How does a small helical protein take hold of a surface crowded with aspartate and glutamate? Acidic side chains offer partners for positive charge, but water competes for every pairing, and the nonpolar groups lying among the acids have different needs. That is the problem posed by this site on a cupin domain-containing protein from Microbacterium. Every structure and effect described here is computed, and none comes from a binding measurement.

The target sequence is: MSALDAGSGLDAGAGSGVDAVAVASAGPDAGSGADAGAGSDAGSGIDAGSGIDARAVDLPHEALPAATVVSGSPTAALLPLATVGDTEVGIWEMTPGTASDTEADEVFVVLSGRAVIEFVSPPLPPLEVGPGSLVRLAEGMQTVWTVTETLRKVYVA

The starting minibinder, 63 residues long, is: NRILRILEDLERDPNMSPAKRRRRMRRRMRKEARELKREGASPREVEEFEAEMMREYEERFGV

Here is the predicted structure of the unmutated complex.
Amino acid sequence: MSALDAGSGLDAGAGSGVDAVAVASAGPDAGSGADAGAGSDAGSGIDAGSGIDARAVDLPHEALPAATVVSGSPTAALLPLATVGDTEVGIWEMTPGTASDTEADEVFVVLSGRAVIEFVSPPLPPLEVGPGSLVRLAEGMQTVWTVTETLRKVYVA
Amino acid sequence: NRILRILEDLERDPNMSPAKRRRRMRRRMRKEARELKREGASPREVEEFEAEMMREYEERFGV
Repeated sequence: MSALDAGSGLDAGAGSGVDAVAVASAGPDAGSGADAGAGSDAGSGIDAGSGIDARAVDLPHEALPAATVVSGSPTAALLPLATVGDTEVGIWEMTPGTASDTEADEVFVVLSGRAVIEFVSPPLPPLEVGPGSLVRLAEGMQTVWTVTETLRKVYVA
Repeated sequence: NRILRILEDLERDPNMSPAKRRRRMRRRMRKEARELKREGASPREVEEFEAEMMREYEERFGV
């Protein structure tokens, strides 16, 4: 019986210097009781043994809340795709513009695009990100994202 | 009350997009479910917590 949960500590964080990219290998999934993804959005989840092209999937963009927008008319999308142990894996994307945000405890890798992340609280040096950037964010960080090329990232949170 | 604490924390940043707020709720729910298991809750008790959390979230935030 392997009903025990994989991670148990919040304090350790999921991003202890890890390999964040995995392509699921084929596995026999009988197709009954398979997870339909973490979100309730129809057809967006990845069943065990299958995969998608994360660069190509259509994402449900919406305007960012006006109070967070510093400049431009950026939109963002968030598509949950799977739960692995206690973590959620999904895709986030933001179109060009500048907006503030409150971050979750997460690790992400950028698939495409370009941005600068400014860290307002706690203050840290700005971070330039682009394809291949692997970044750790802590719960509650206050940031400002300036996106210059639509940025798509895979997150684990 | 675990659920009330989560809901109050989510309200603290009213400018978060609905999708991001729901993601944060999902994360908090998983954390609290793990704590309940550690404290000896049965699978059914955990399922009941999760259902109540989803119900209360929908009532508070509207989807």

The binder faces the target mainly with its second helix, where K20, R23, R24, R26, R27 and R34 all form salt bridges to target acids. Each mutant is built on, and compared with, the best design so far, which we call the template.

Problem: What does R26→V + K31→M do to the predicted strength of the complex?

Solution: It weakens it. Both substitutions lie in helix 2. R26 rests against the target's P80 and pairs with E88, while K31 has no lasting contact. The mutant cannot be placed reliably on the target. Valine's lack of charge and reach is a plausible cause, though K31→M may contribute.

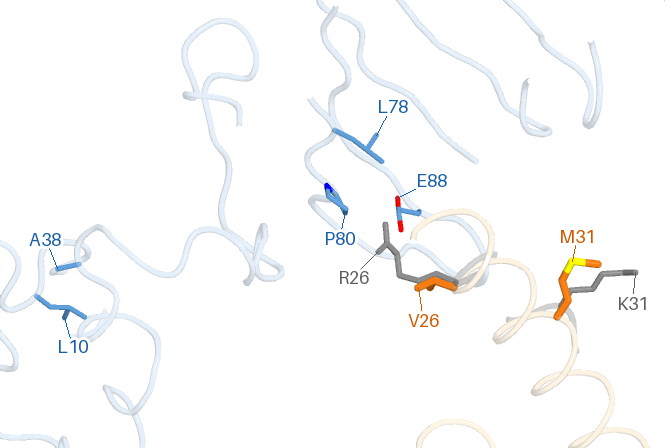
R26→V + K31→M near target L78, P80 and E88, with old side chains gray, new ones orange and target residues blue. Here and below, any dashes link polar atoms that lie close in one sampled model; a bond that most other predictions lack is treated as absent in the text.

Problem: Is the binder expected to bind better with M16→V + E50→K?

Solution: Yes, better, and this mutant becomes the template. In the loop before helix 2, M16 grazes the target's P65 and T102, and valine grazes only P65. Position 50, in helix 3, makes no stable contact either way. The binder shifts, and its R27 gains a salt bridge to target E139. A more positive net charge may suit this acidic surface, but we cannot separate the two substitutions.

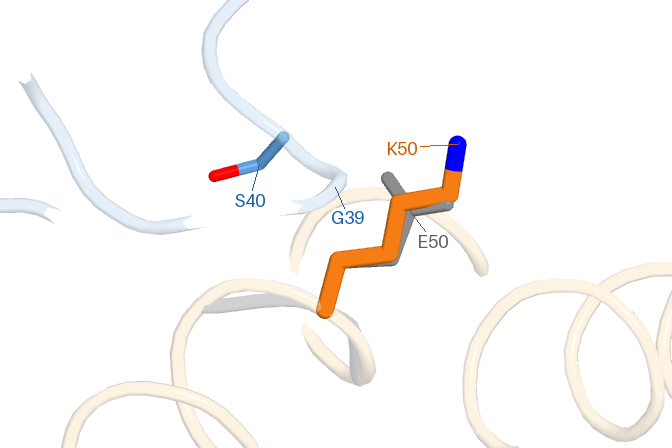
E50→K near target G39 and S40, with the old binder laid onto the new pose.

Problem: Should N15→Q + V63→Q go into an affinity-maturation round?

Solution: No; the pair is predicted to undermine binding. Loop residue 15 brushes the target's P65, A67 and T68 with either amide, and the C-terminal residue 63 stays unengaged. The pose moves, but the contacts do not explain the loss.

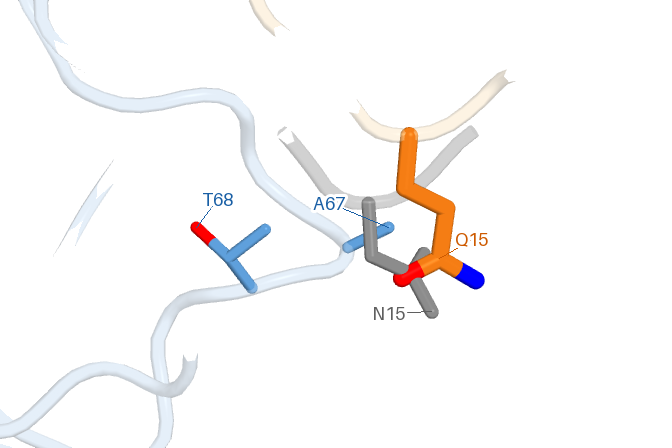
N15→Q beside target A67 and T68.

Problem: Does R23→M leave the computed affinity intact?

Solution: No, it drops. From helix 2, R23 lies against the target's L78, E88 and Y155 and forms a salt bridge with E106. Methionine keeps only Y155. It seems to give up the charge without covering enough surface in return.

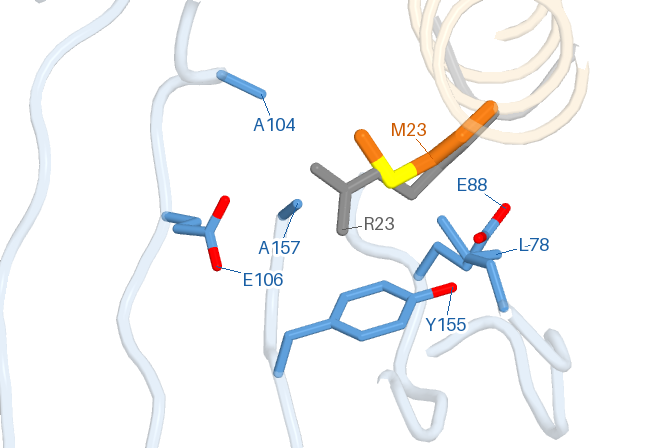
R23→M among target L78, E88, E106 and Y155.

Problem: What does R34→Y do to the modelled strength of the complex?

Solution: It weakens it. R34, farther along helix 2, leans on the target's D86 and pairs with its carboxylate. Tyrosine finds no lasting partner, which suggests that this acidic loop is better served by a flexible, positive side chain.

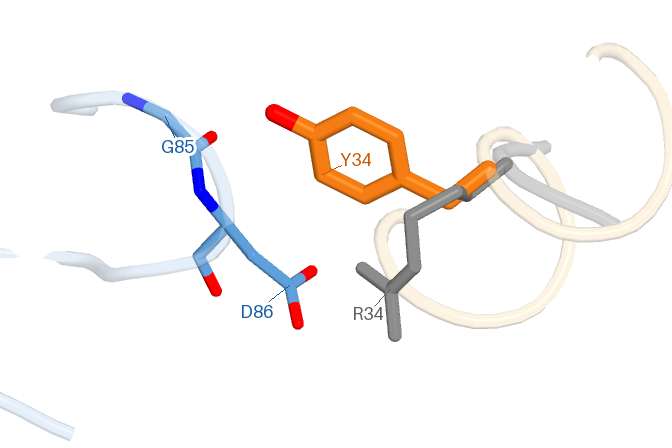
R34→Y beside target G85 and D86.

Problem: Is binding predicted to be better with A51→R + V63→H?

Solution: No, about the same, so the template stands. Neither position 51 in helix 3 nor the C-terminus engages the target, before or after. Added positive charge is evidently no guarantee of improvement.

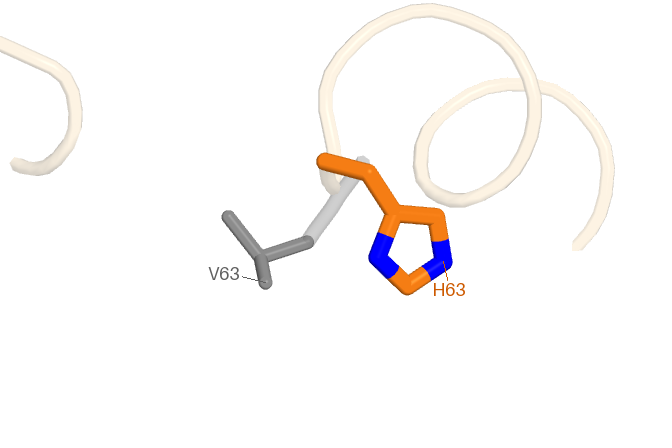
V63→H, with the old binder laid onto the new pose and no target residue close enough to draw.

Problem: Does P18→G + K50→M belong in an affinity-maturation round?

Solution: No; in the model it seems to harm binding. Position 18, at the start of helix 2, just reaches the target's E62 with either residue, and position 50 remains out of contact. Glycine may loosen the helix, or the lost charge may matter; the contacts do not decide.

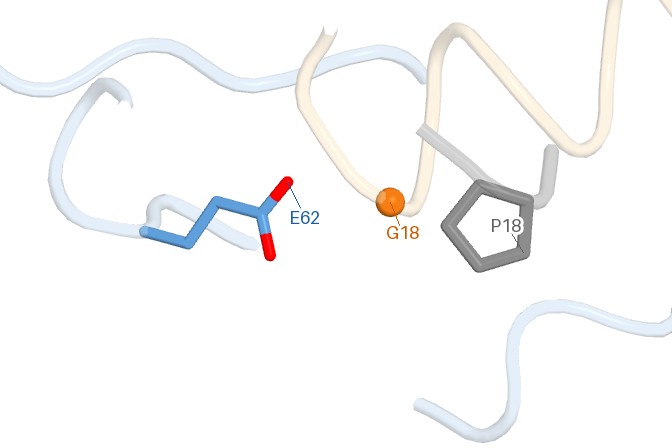
P18→G beside target E62.

Problem: Is predicted affinity preserved with M25→R + V63→Q?

Solution: Yes, it is intact, and the template is unchanged. M25 in helix 2 touches the target's A38, whereas arginine holds nothing, and residue 63 stays free. As the binder resettles, its R22 pairs with target E62, and its D13 and R30 meet target T102 and T83, while its R24 loses a hydrogen bond to the T102 backbone. These changes may cancel out.

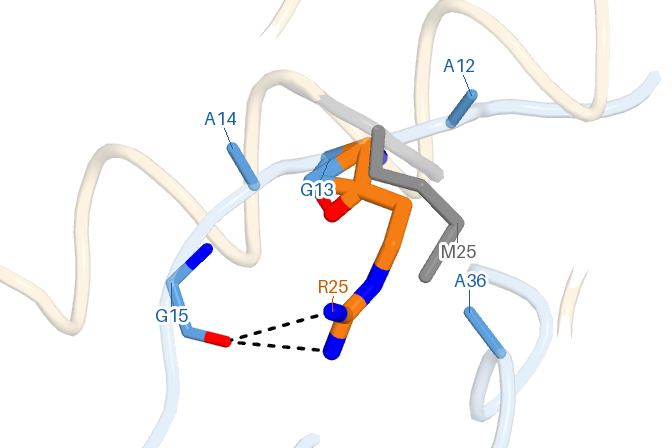
M25→R near target A12 to G15 and A36, with the old binder laid onto the new pose.

Problem: What does R27→K do to the computed strength of the complex?

Solution: It strengthens it, and we carry K27 forward. In the middle of helix 2, arginine forms salt bridges with the target's D105 and E139, while lysine only skims D105 and A157. The contacts alone do not account for the gain. Perhaps the slimmer side chain lets the helix sit more comfortably, since the pose does shift.

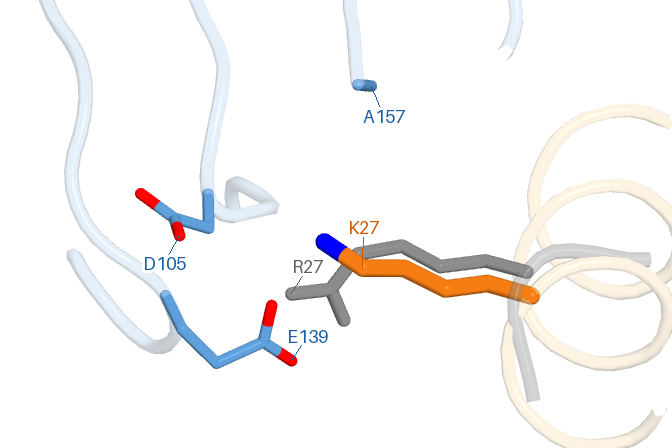
R27→K near target D105, E139 and A157.

Problem: Is the binder expected to bind better with K20→E + E47→G?

Solution: No, far worse. K20, early in helix 2, lies against the target's W92 and D101 and forms salt bridges with D101 and E103. Glutamate loses all of this and merely brushes L78, and new backbone hydrogen bonds from the binder's K27 and R30 do not compensate. Repulsion between acids is the likely cause, although glycine at the noncontacting position 47 could also destabilize helix 3.

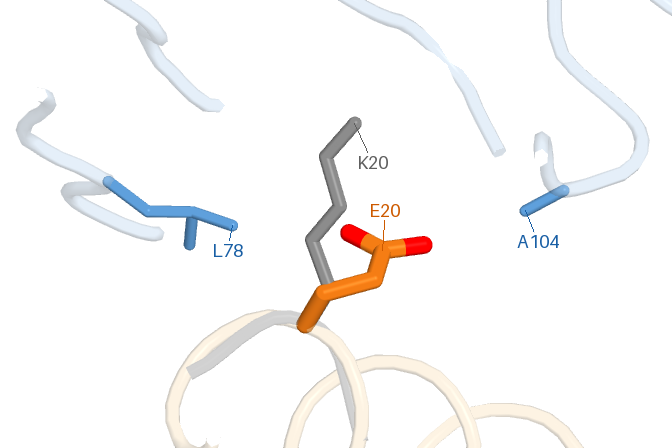
K20→E near target L78 and A104, with the old binder laid onto the new pose.

Problem: Should P18→N go into an affinity-maturation round?

Solution: It is optional; predicted binding seems unaffected, and we keep proline. Proline grazes the target's E62 and P65, asparagine only E62. The binder's A19 backbone gains a hydrogen bond to E62, while its K20 leaves target W92 and its R24 releases the T102 backbone. It looks like an even trade.

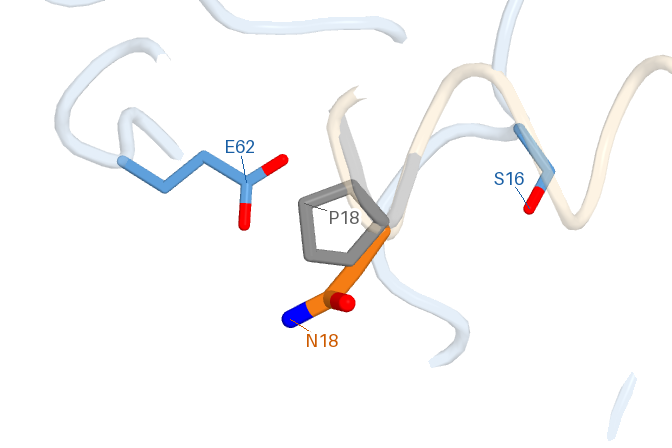
P18→N near target S16 and E62, with the old binder laid onto the new pose.

Problem: Does S17→P + R26→V leave the modelled affinity intact?

Solution: No, it drops steeply. In the template, loop residue S17 sits against the target's P65, and R26 holds P80 and E88. The mutant has no dependable docked position. This repeats what happened with the earlier R26→V mutant, which casts suspicion on the valine, though proline may also distort the entry to the helix.

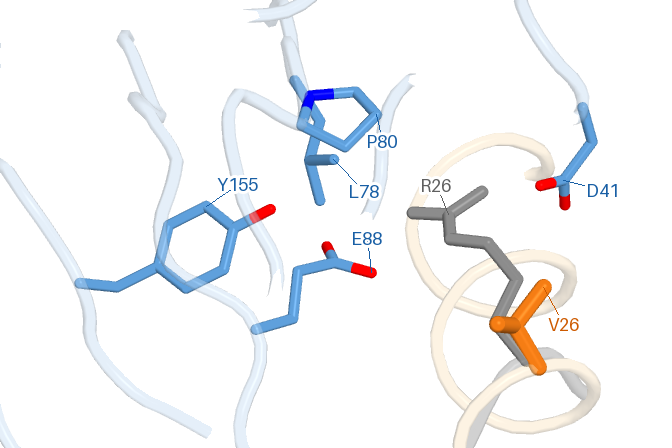
R26→V near target L78, P80, E88 and Y155, with the mutant laid onto the template's pose.

Problem: What does S17→T + R23→F do to the predicted strength of the complex?

Solution: It strengthens it, giving us a new template. Where serine meets only the target's P65, threonine hydrogen-bonds to E62 and nestles against E62, L64 and P65. Phenylalanine surrenders the E106 salt bridge but keeps L78, E88 and Y155 and adds D5, A104 and A157. A broad ring may cover this partly nonpolar patch as methionine could not. The binder's A19 and R30 also gain hydrogen bonds, though its K20 leaves target W92. Either substitution, or both, could be responsible.

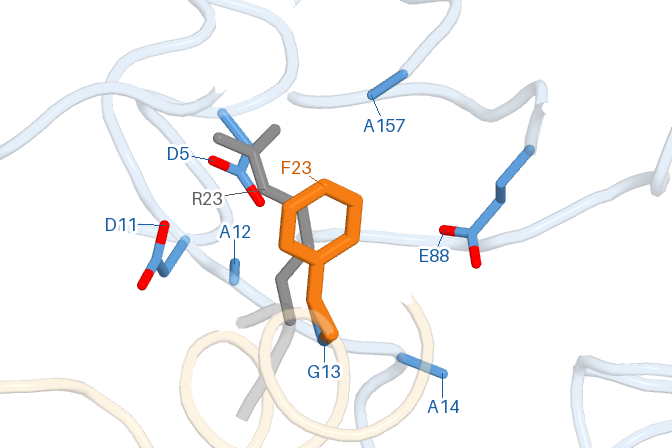
R23→F among target D5, D11 to A14, E88 and A157.

Problem: Is binding computed to be better with M54→L?

Solution: No, about the same, so methionine stays. One nonpolar side chain replaces another in helix 3, and neither makes a stable contact with the target.

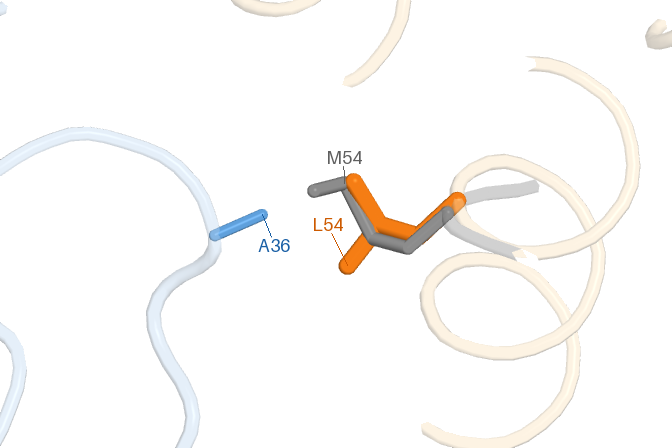
M54→L near target A36.

Problem: Should K20→R + F23→L go into an affinity-maturation round?

Solution: No; it is predicted to undermine binding severely. The template's K20 pairs with target D101, and its F23 spans the patch around L78 and Y155. With the substitutions, no trustworthy complex emerges. Because arginine preserves the charge, the smaller leucine is the likelier culprit, but neither is tested alone.

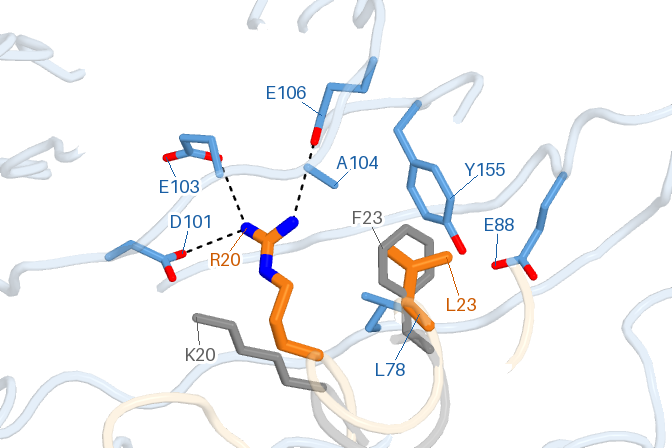
K20→R + F23→L near target L78, E88, D101, E103 and Y155.

Problem: Does predicted affinity survive R38→E?

Solution: Yes, it is intact, and the template stays. Position 38, late in helix 2, has no lasting target contact with either charge. The binder's R34 no longer nestles against target D86, at no evident cost.

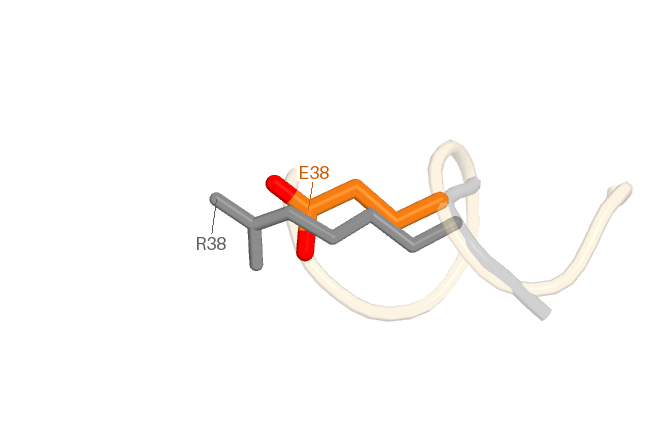
R38→E, with no target residue close enough to draw.

Problem: What does R21→S do to the modelled strength of the complex?

Solution: It weakens it. Neither side chain at this helix 2 position holds the target, and the binder's P18 even gains contact with target E62, so the contacts offer no explanation. Serine's lower helix propensity or the lost long-range attraction might be to blame.

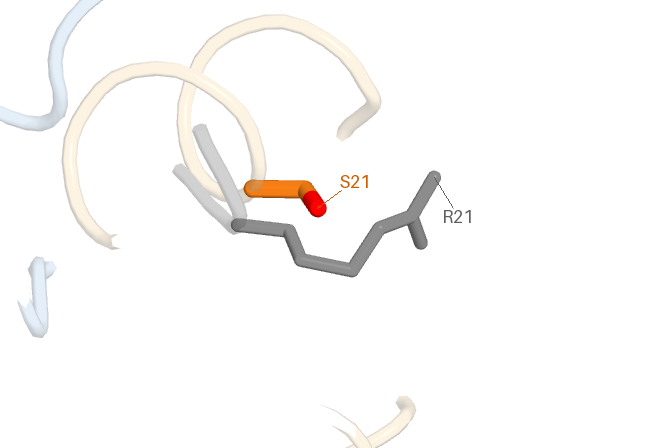
R21→S, with no target residue near enough to be shown.

Problem: Is the binder expected to bind better with R24→M + R30→K?

Solution: No, worse. Both sit in helix 2. R24 only skims the target's T102, and methionine loses even that. R30 hydrogen-bonds to the backbones of target D86 and A157 and pairs with E88, whereas lysine just brushes T83, D86, T87 and E88. The binder's R34 also loosens against D86. Arginine's branched head can probably bridge partners that lysine cannot, though R24→M may share the blame.

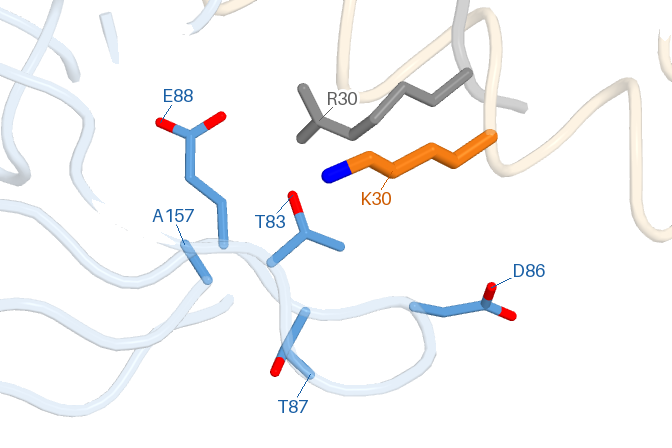
R30→K near target T83, D86, T87, E88 and A157.

The best design overall carries M16→V + S17→T + R23→F + R27→K + E50→K. It is predicted to bind far better than the starting design, and its interface is modelled with confidence.

Its sequence is: NRILRILEDLERDPNVTPAKRRFRMRKRMRKEARELKREGASPREVEEFKAEMMREYEERFGV

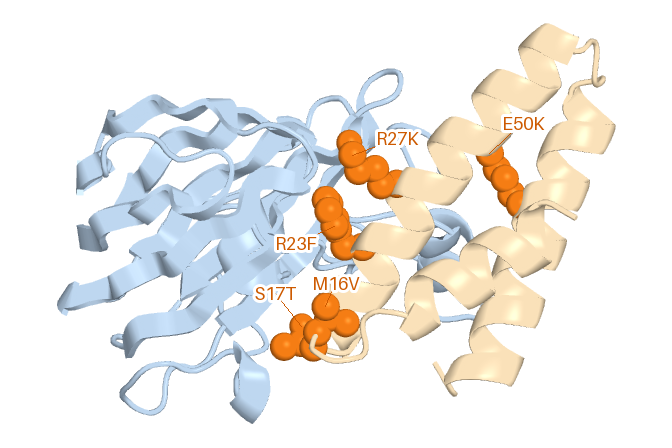
The final complex, with the target pale blue, the binder pale orange and the side chains that differ from the start as orange spheres.

So what does this target want? The predictions favor a helix with an aromatic ring flanked by positive side chains. The binder's F23 covers the target's L78, A104, Y155 and A157. Around it, K20 pairs with target D101, R26 and R30 with E88, and R34 with D86, while R30 also reaches the target backbone. At position 27, lysine is preferred to arginine and, in the final model, hydrogen-bonds to the backbone of target D105. Just before the helix, a small hydroxyl-bearing residue, T17, fits against target E62, L64 and P65.

The predictions argue against methionine at 23, tyrosine at 34 and serine at 21, each tested alone. Less certainly, because they come in pairs, they argue against an acid at 20, leucine at 23, valine at 26 and lysine at 30. Positions 38, 51 and 54 tolerate the substitutions tried, so where a charge sits appears to matter more than how much charge the binder carries.